# An antibody Fv against a helical face of ESAT-6

The binder covers a helical surface of ESAT-6, a type VII secretion system (Wss) protein from Chloroflexota. All structures and binding changes below are computed predictions, not lab measurements.

Target sequence: MATTDEKFRALLQDLQELSNYLHGRGDKTRALSQQFAANAQRDASNREFDLNQSRMLDYQHHIWHEIGNKVDQLIKLYEKNN

Starting Fv: VH: EVQLVESGGGLIQPGGSLRLSCVVSGFTLGKVKMSWIRQAPGKGLEWVSVIFDNGFINYADSVKGRFTISRDSSQNTLYLQMNSLRAEDTAVYYCAREKANDYAWGQGTLVTVSS VL: DIQMTQSPSPLSASVGDRVTITCQASQDIFQALNWYQQKPGKAPKLLIHDAIYSAAGVPSRFSGSGSGTDFTFTISSLQPEDIATYYCQQERLSPHTFGGGTKVEIK

Predicted structure:
Amino acid sequence: MATTDEKFRALLQDLQELSNYLHGRGDKTRALSQQFAANAQRDASNREFDLNQSRMLDYQHHIWHEIGNKVDQLIKLYEKNN
Amino acid sequence: EVQLVESGGGLIQPGGSLRLSCVVSGFTLGKVKMSWIRQAPGKGLEWVSVIFDNGFINYADSVKGRFTISRDSSQNTLYLQMNSLRAEDTAVYYCAREKANDYAWGQGTLVTVSS
Amino acid sequence: DIQMTQSPSPLSASVGDRVTITCQASQDIFQALNWYQQKPGKAPKLLIHDAIYSAAGVPSRFSGSGSGTDFTFTISSLQPEDIATYYCQQERLSPHTFGGGTKVEIK
């Protein structure tokens, strides 16, 4: 049977996994934004759509990292004192 | 060109130990997420372990306490130390890199655990 | 652990057919789902990441959709070179479990 300390450490590990997922999603979204921007520069046939996708994805990647940063702050707060 | 090359597989008896190596080239190990995935002969894929760029590590329950993932960035090598091996650990072991939307896998190394 | 149920298990189709493979997660994984192609004797290749996004260099006939627990992978027009086993994988929470695989064969 897991102790209270063991349960708490398992929770911190799960939160770290969530943070890693959120920042990873941010990195992937940024890479996609850059791909759309590069395609818009290379190919005029769909340029306005590609530029809009690039800008939307750029905005989205910041949101992913902002949420990850909040999870990181919670992890830091509770991990530091234990 | 990104390459991942696994080595260290072979035939071992139950209870034995092996250390798998994954030597990488075309990128620097230590800023990207790396995983070990295995596949028993004729079976599906099974996730084994991960090490994130920030050093956070996790394992499948079936190997927790017996396997240890680690990396040596100076040698561009990812390791999987496998102890207390069981017949169920028989598989081809792949190392994999996840970087944004550009995943790369090695060709695998066979581990056979048999009496 | 999050269980991934993949269907159909084997699938037989003709060249040019639309092929659909589904993957169901035992709990909400948002969009943290990858699709892989594996040919005999080869390492898996990532086709779709985060449920709906194509990996670099992947032909446009491959697509993914879904979020939450229900996900779909589609080959719009099956080609002979698409004979392979396809796997889904969730990456929301460790262990990052795979589906059981779907072997696609030409009829």

Numbering is sequential along each chain. Binder residues carry H: (heavy) or L: (light), and unprefixed residues belong to the target. The covered surface runs from acidic Asp14 and Glu17, past Asn20 and Tyr21, to basic Arg25 and Lys28, with Leu32 beyond and Trp64 alongside. Each variant is made from, and compared with, the parent sequence, meaning the best design so far.

## The surface from Tyr21 to Gln35

L:D50Y + L:Y53L edits two CDR-L2 residues. L:Asp50 lies against Arg25 and forms a salt bridge with Lys28, while L:Tyr53 rests on Leu32. The predicted interface is far worse than that of the parent sequence. No reliable binding pose emerges. Removing a negative charge beside two basic residues is a plausible cause, though the edits cannot be separated.

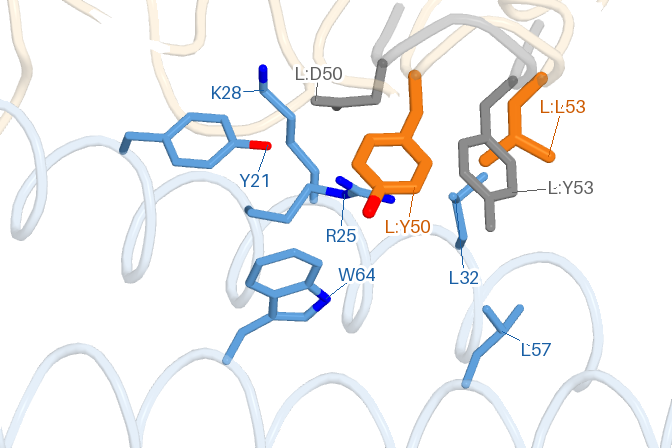
L:D50Y + L:Y53L laid onto the parent's pose near Arg25, Lys28 and Leu32, with old side chains gray, new ones orange and target residues blue. These views use one predicted model apiece and draw its polar contacts as dashes; a bond that most other predictions lack is treated as absent in the text.

H:N101Y + L:A32R replaces a CDR-H3 asparagine that grazes Lys28, Ala31, Leu32 and Gln35, and a CDR-L1 alanine that sits against Tyr21. One would expect this variant to bind far more weakly. It has no dependable pose. Both edits add bulk, and the arginine brings positive charge toward a basic region, so either could be responsible.

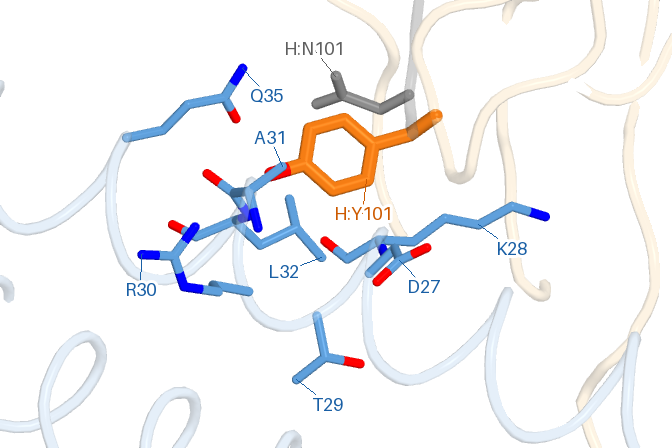
H:N101Y laid onto the parent's pose near Lys28, Ala31, Leu32 and Gln35.

## Position H:58 and CDR-L1

H:N58R changes a CDR-H2 asparagine that only just reaches Glu17. The predicted binding outcome is a gain. The arginine forms salt bridges with both Asp14 and Glu17, probably because its length and positive charge suit two acids a helical turn apart. This variant becomes the parent sequence.

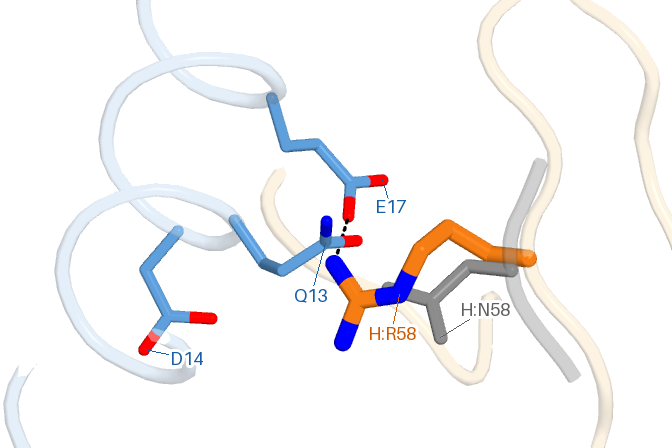
H:N58R with Gln13, Asp14 and Glu17.

H:R58Q + L:A32F alters that bridging arginine and the alanine against Tyr21. In the prediction, this form performs far worse than the parent sequence, and its placement on the target is uncertain. Glutamine cannot form salt bridges, but the starting design docks without them, so crowding by the phenylalanine may also contribute.

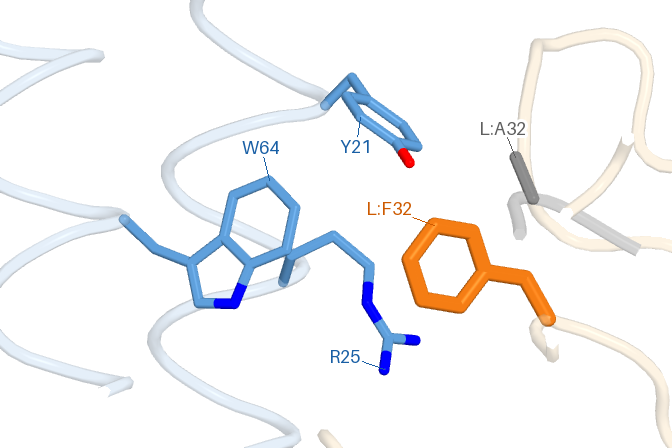
L:A32F with Tyr21, Arg25 and Trp64.

H:R58N + L:Q31T restores the original asparagine in place of the bridging arginine and replaces a CDR-L1 glutamine that lies along Arg25 and hydrogen-bonds to it. Predicted binding gets worse. H:Asn58 offers only a hydrogen bond to Glu17, and L:Thr31 scarcely reaches Arg25. Packing also shifts around Glu17, Tyr21 and Arg25. The missing salt bridges likely explain at least part of the decline.

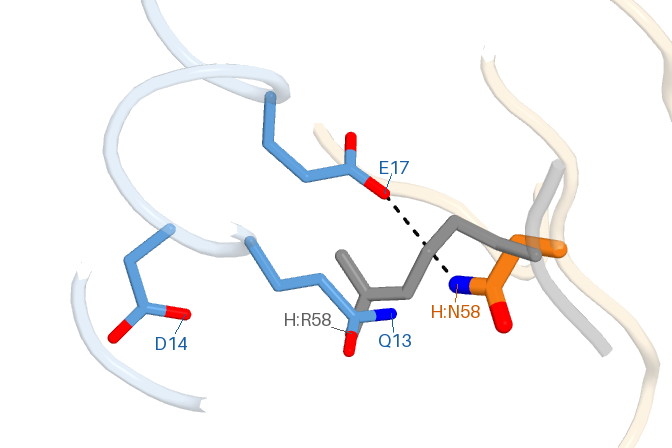
H:R58N with Gln13, Asp14 and Glu17.

## Polar contacts along the helix

H:Y103F + L:D50Y edits a CDR-H3 tyrosine that hydrogen-bonds to Lys28 and the aspartate that now forms salt bridges with both Arg25 and Lys28. The modelled interface is far poorer than the parent's, with no trustworthy pose. Lys28 is deprived of a hydroxyl and a carboxylate at once, which may be the reason.

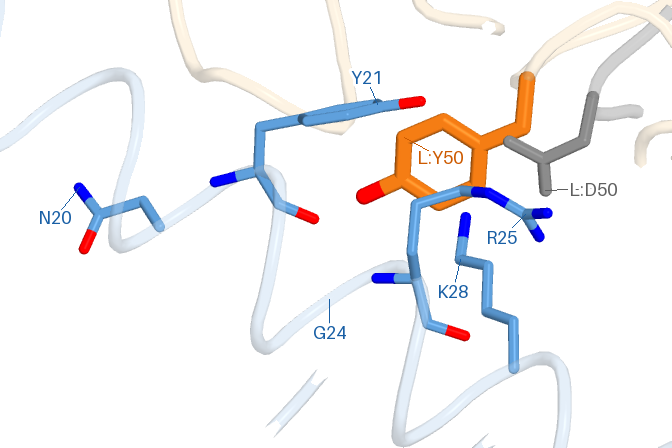
L:D50Y with Tyr21, Arg25 and Lys28.

L:S94N changes a CDR-L3 serine that hydrogen-bonds to Glu17 through both backbone and side chain. This variant is expected to bind far more weakly, and no clear pose is found. A short hydroxyl side chain probably lets both bonds form together, whereas the longer amide may not fit that geometry.

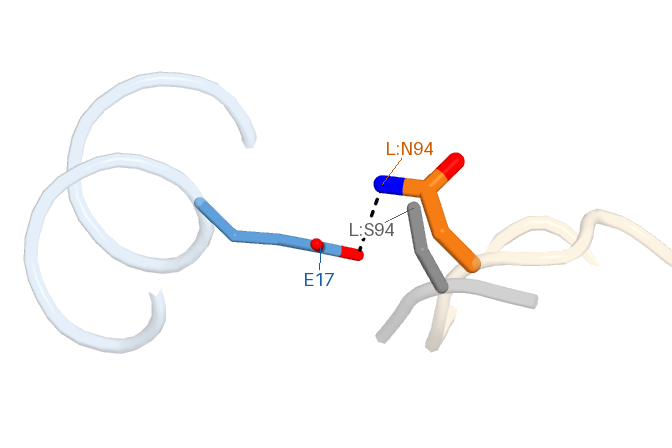
L:S94N with Glu17.

H:N54L replaces the CDR-H2 asparagine that hydrogen-bonds to Asn20. The computed outcome is a large loss. The variant does not settle convincingly on the target. Leucine is similar in size but cannot hydrogen-bond through its side chain, which suggests that Asn20 needs a polar partner.

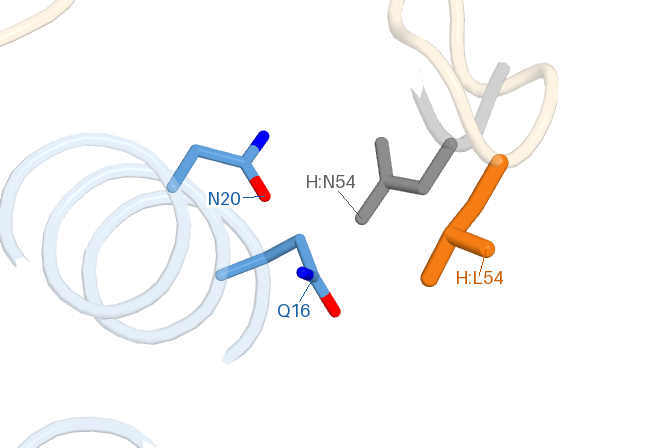
H:N54L laid onto the parent's pose near Gln16 and Asn20.

## Aromatic contacts in CDR-L1 and CDR-H2

L:F30Y + L:E91K edits a CDR-L1 phenylalanine resting on Trp64 and a CDR-L3 glutamate that forms a salt bridge with Lys28. This form is predicted to perform far worse than the parent sequence. No reliable pose results. Reversing the charge next to Lys28 looks more disruptive than adding a hydroxyl to a ring, but neither edit is tested alone.

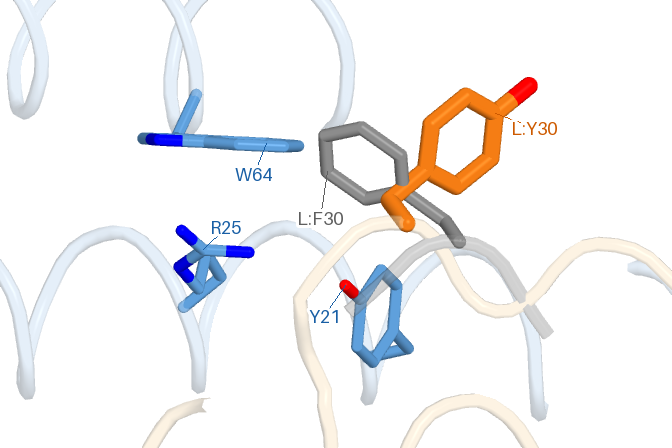
L:F30Y laid onto the parent's pose near Tyr21, Arg25 and Trp64.

H:F56D + L:D50Y changes the CDR-H2 ring that covers Gln13, Gln16 and Glu17, along with the aspartate paired with Arg25 and Lys28. Modelled binding gets far worse, and the pose is unresolved. An acid beside Glu17 could be repelled. However, the other variants containing L:D50Y also lose their pose, so the effect of H:F56D is unknown.

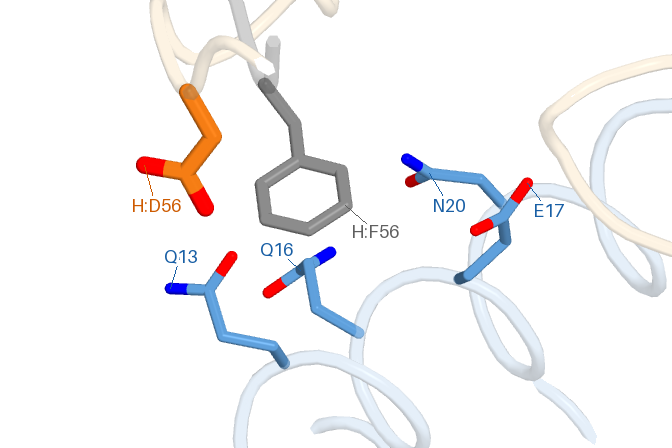
H:F56D laid onto the parent's pose near Gln13, Gln16 and Glu17.

H:F52G removes the CDR-H2 ring that lies against Glu17 and Asn20. The predicted interface is far worse than the parent's, with no credible pose. Glycine presumably leaves a gap against the helix and may also loosen the loop.

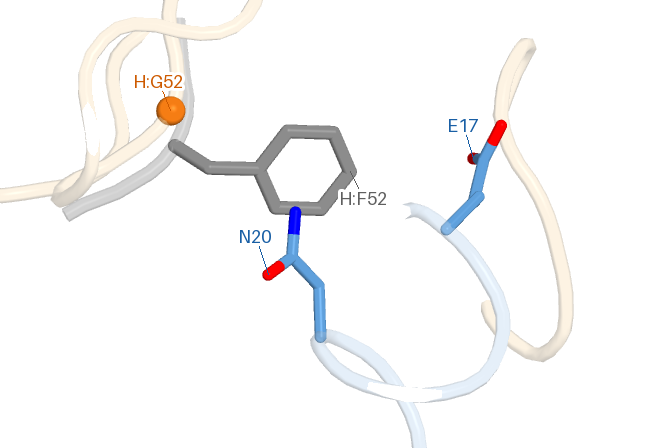
H:F52G laid onto the parent's pose near Glu17 and Asn20.

## Around Glu17 and Asn20

L:Q31V + L:S94T replaces the glutamine that packs and hydrogen-bonds against Arg25 and the serine bonded to Glu17. One would expect this variant to bind more tightly than the parent sequence. L:Thr94 keeps both hydrogen bonds and adds packing on Glu17, while L:Val31 only brushes Arg25. Elsewhere, H:Ala100 and H:Asn101 gain hydrogen bonds to Lys28 and H:Phe56 reaches Asn20, although H:Phe52, L:Ala32 and L:Asp50 lose some packing. Threonine's added methyl beside a retained hydroxyl may help, but the credit belongs to the pair. Both edits are carried forward.

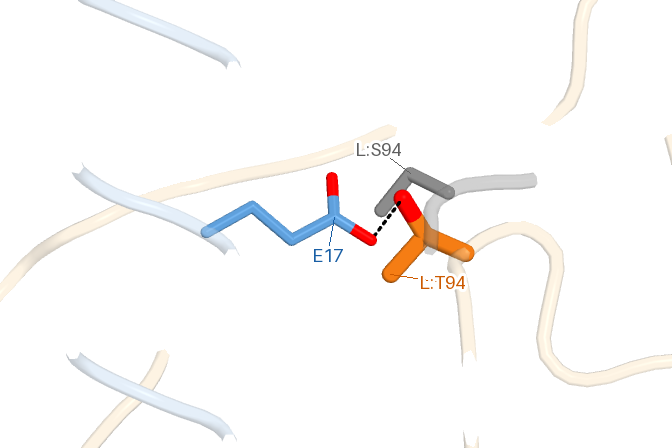
L:S94T with Glu17.

H:F52W + H:E98Q changes the ring that now rests only on Asn20 and a CDR-H3 glutamate with no consistent target contact. The predicted result is a gain. H:Trp52 spans Glu17 and Asn20, and H:Gln98 lightly touches Lys28. H:Arg58 adds packing on Gln13, while H:Phe56 leaves Asn20. The larger ring plausibly fills the space better, though its share is not isolated. Both edits join the parent sequence.

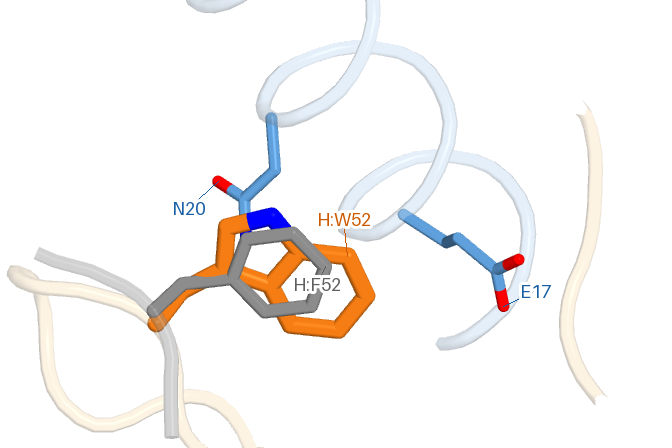
H:F52W with Glu17 and Asn20.

## Around Arg25 and Lys28

L:D50P + L:T94D edits the aspartate bridging Arg25 and Lys28 and the threonine that bonds to and packs on Glu17. The computed performance is far worse than the parent's, and no dependable pose remains. Proline removes the charge facing the basic pair, while the new aspartate sets an acid against an acid. Either could be enough.

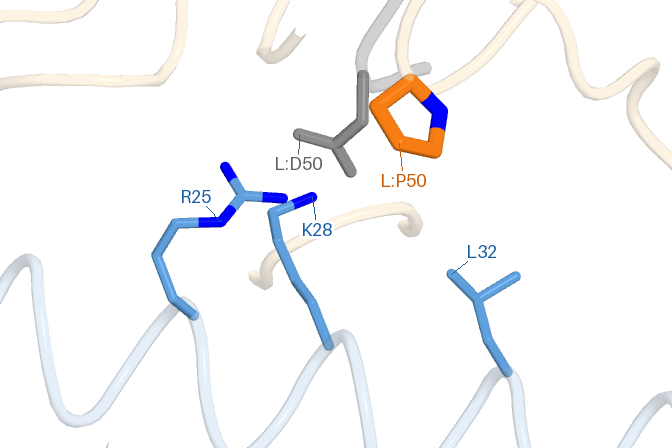
L:D50P laid onto the parent's pose near Arg25, Lys28 and Leu32.

H:Y103D replaces the tyrosine that hydrogen-bonds to Lys28. Predicted binding gets worse. The aspartate makes no lasting target contact, probably because it is too short, despite its complementary charge. Lys28 gains a salt bridge with L:Glu91 and packing from H:Ala100, but loses its hydrogen bonds to H:Ala100 and H:Asn101. H:Trp52 also slips off Glu17.

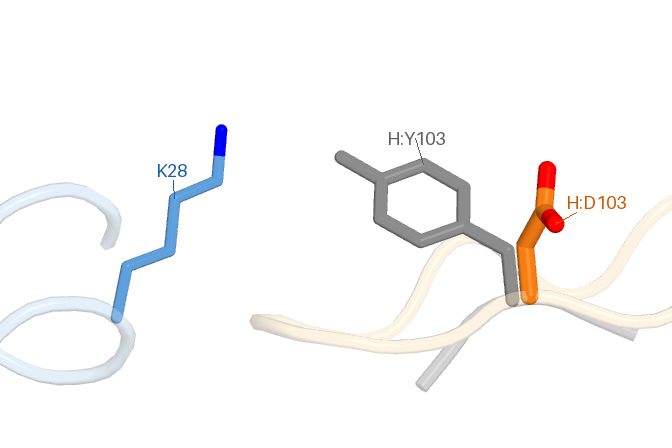
H:Y103D with Lys28.

H:A100L + L:D50T changes a CDR-H3 alanine whose backbone hydrogen-bonds to Lys28, together with the aspartate that bridges Arg25 and Lys28. The modelled interface is worse than that of the parent sequence. H:Leu100 lies against Asp27 and Ala31, and L:Thr50 hydrogen-bonds to Arg25. The salt bridges are gone, as are the bonds from H:100 and H:Asn101 to Lys28 and the packing of L:Phe30 on Arg25. The new contacts apparently cannot make up for these.

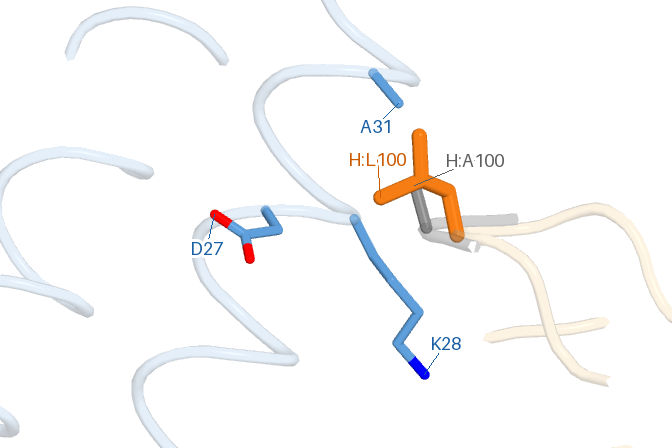
H:A100L with Asp27, Lys28 and Ala31.

L:D50G removes only the side chain that pairs with Arg25 and Lys28. This variant is expected to bind far more weakly, and it has no reliable pose. As a single edit, it is the clearest evidence that L:Asp50 matters, most likely through its charge, although glycine may also make the loop more flexible.

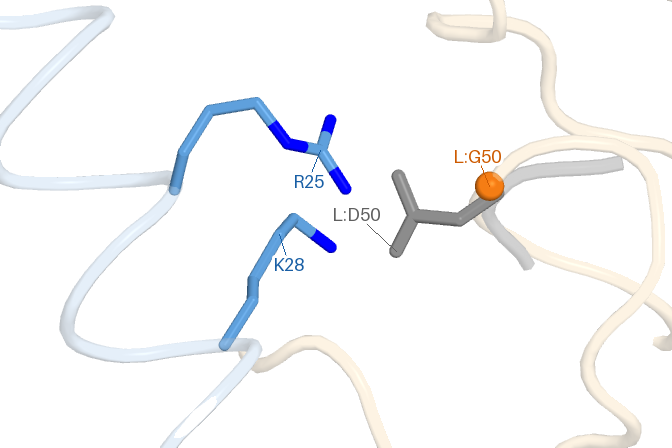
L:D50G laid onto the parent's pose near Arg25 and Lys28.

## The assembled interface

The best design overall carries H:F52W + H:N58R + H:E98Q + L:Q31V + L:S94T. It is predicted to bind far better than the starting Fv, and its modelled pose is well defined.

Final Fv: VH: EVQLVESGGGLIQPGGSLRLSCVVSGFTLGKVKMSWIRQAPGKGLEWVSVIWDNGFIRYADSVKGRFTISRDSSQNTLYLQMNSLRAEDTAVYYCARQKANDYAWGQGTLVTVSS VL: DIQMTQSPSPLSASVGDRVTITCQASQDIFVALNWYQQKPGKAPKLLIHDAIYSAAGVPSRFSGSGSGTDFTFTISSLQPEDIATYYCQQERLTPHTFGGGTKVEIK

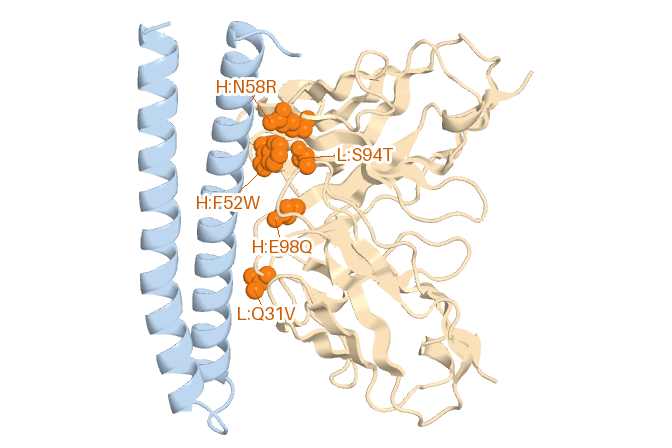
The whole final complex, with the target pale blue, the binder pale orange and the side chains that differ from the start as orange spheres.

## What the target wants from a binder

At Asp14 and Glu17, the predictions favor a long, positive side chain at H:58 and a short hydroxyl side chain at L:94, serine or threonine. From Gln13 to Asn20, they favor a large aromatic at H:52 and a hydrogen-bonding residue at H:54, with H:Phe56 packing alongside.

At Arg25 and Lys28, they favor aspartate at L:50, since every variant that replaces it fares worse. Lys28 is also held by the long reach of H:Tyr103 and by hydrogen bonds from H:Ala100 and H:Asn101. L:Phe30 on Trp64 and L:Tyr53 on Leu32 and Phe36 add aromatic packing, though neither is tested alone.

The predictions argue against losing the ring at H:52, placing leucine at H:54, using asparagine at L:94 or shortening H:103 to aspartate. More tentatively, because the evidence comes from paired edits, they also disfavor bulk at L:32, acids facing Glu17 and positive charge facing Lys28.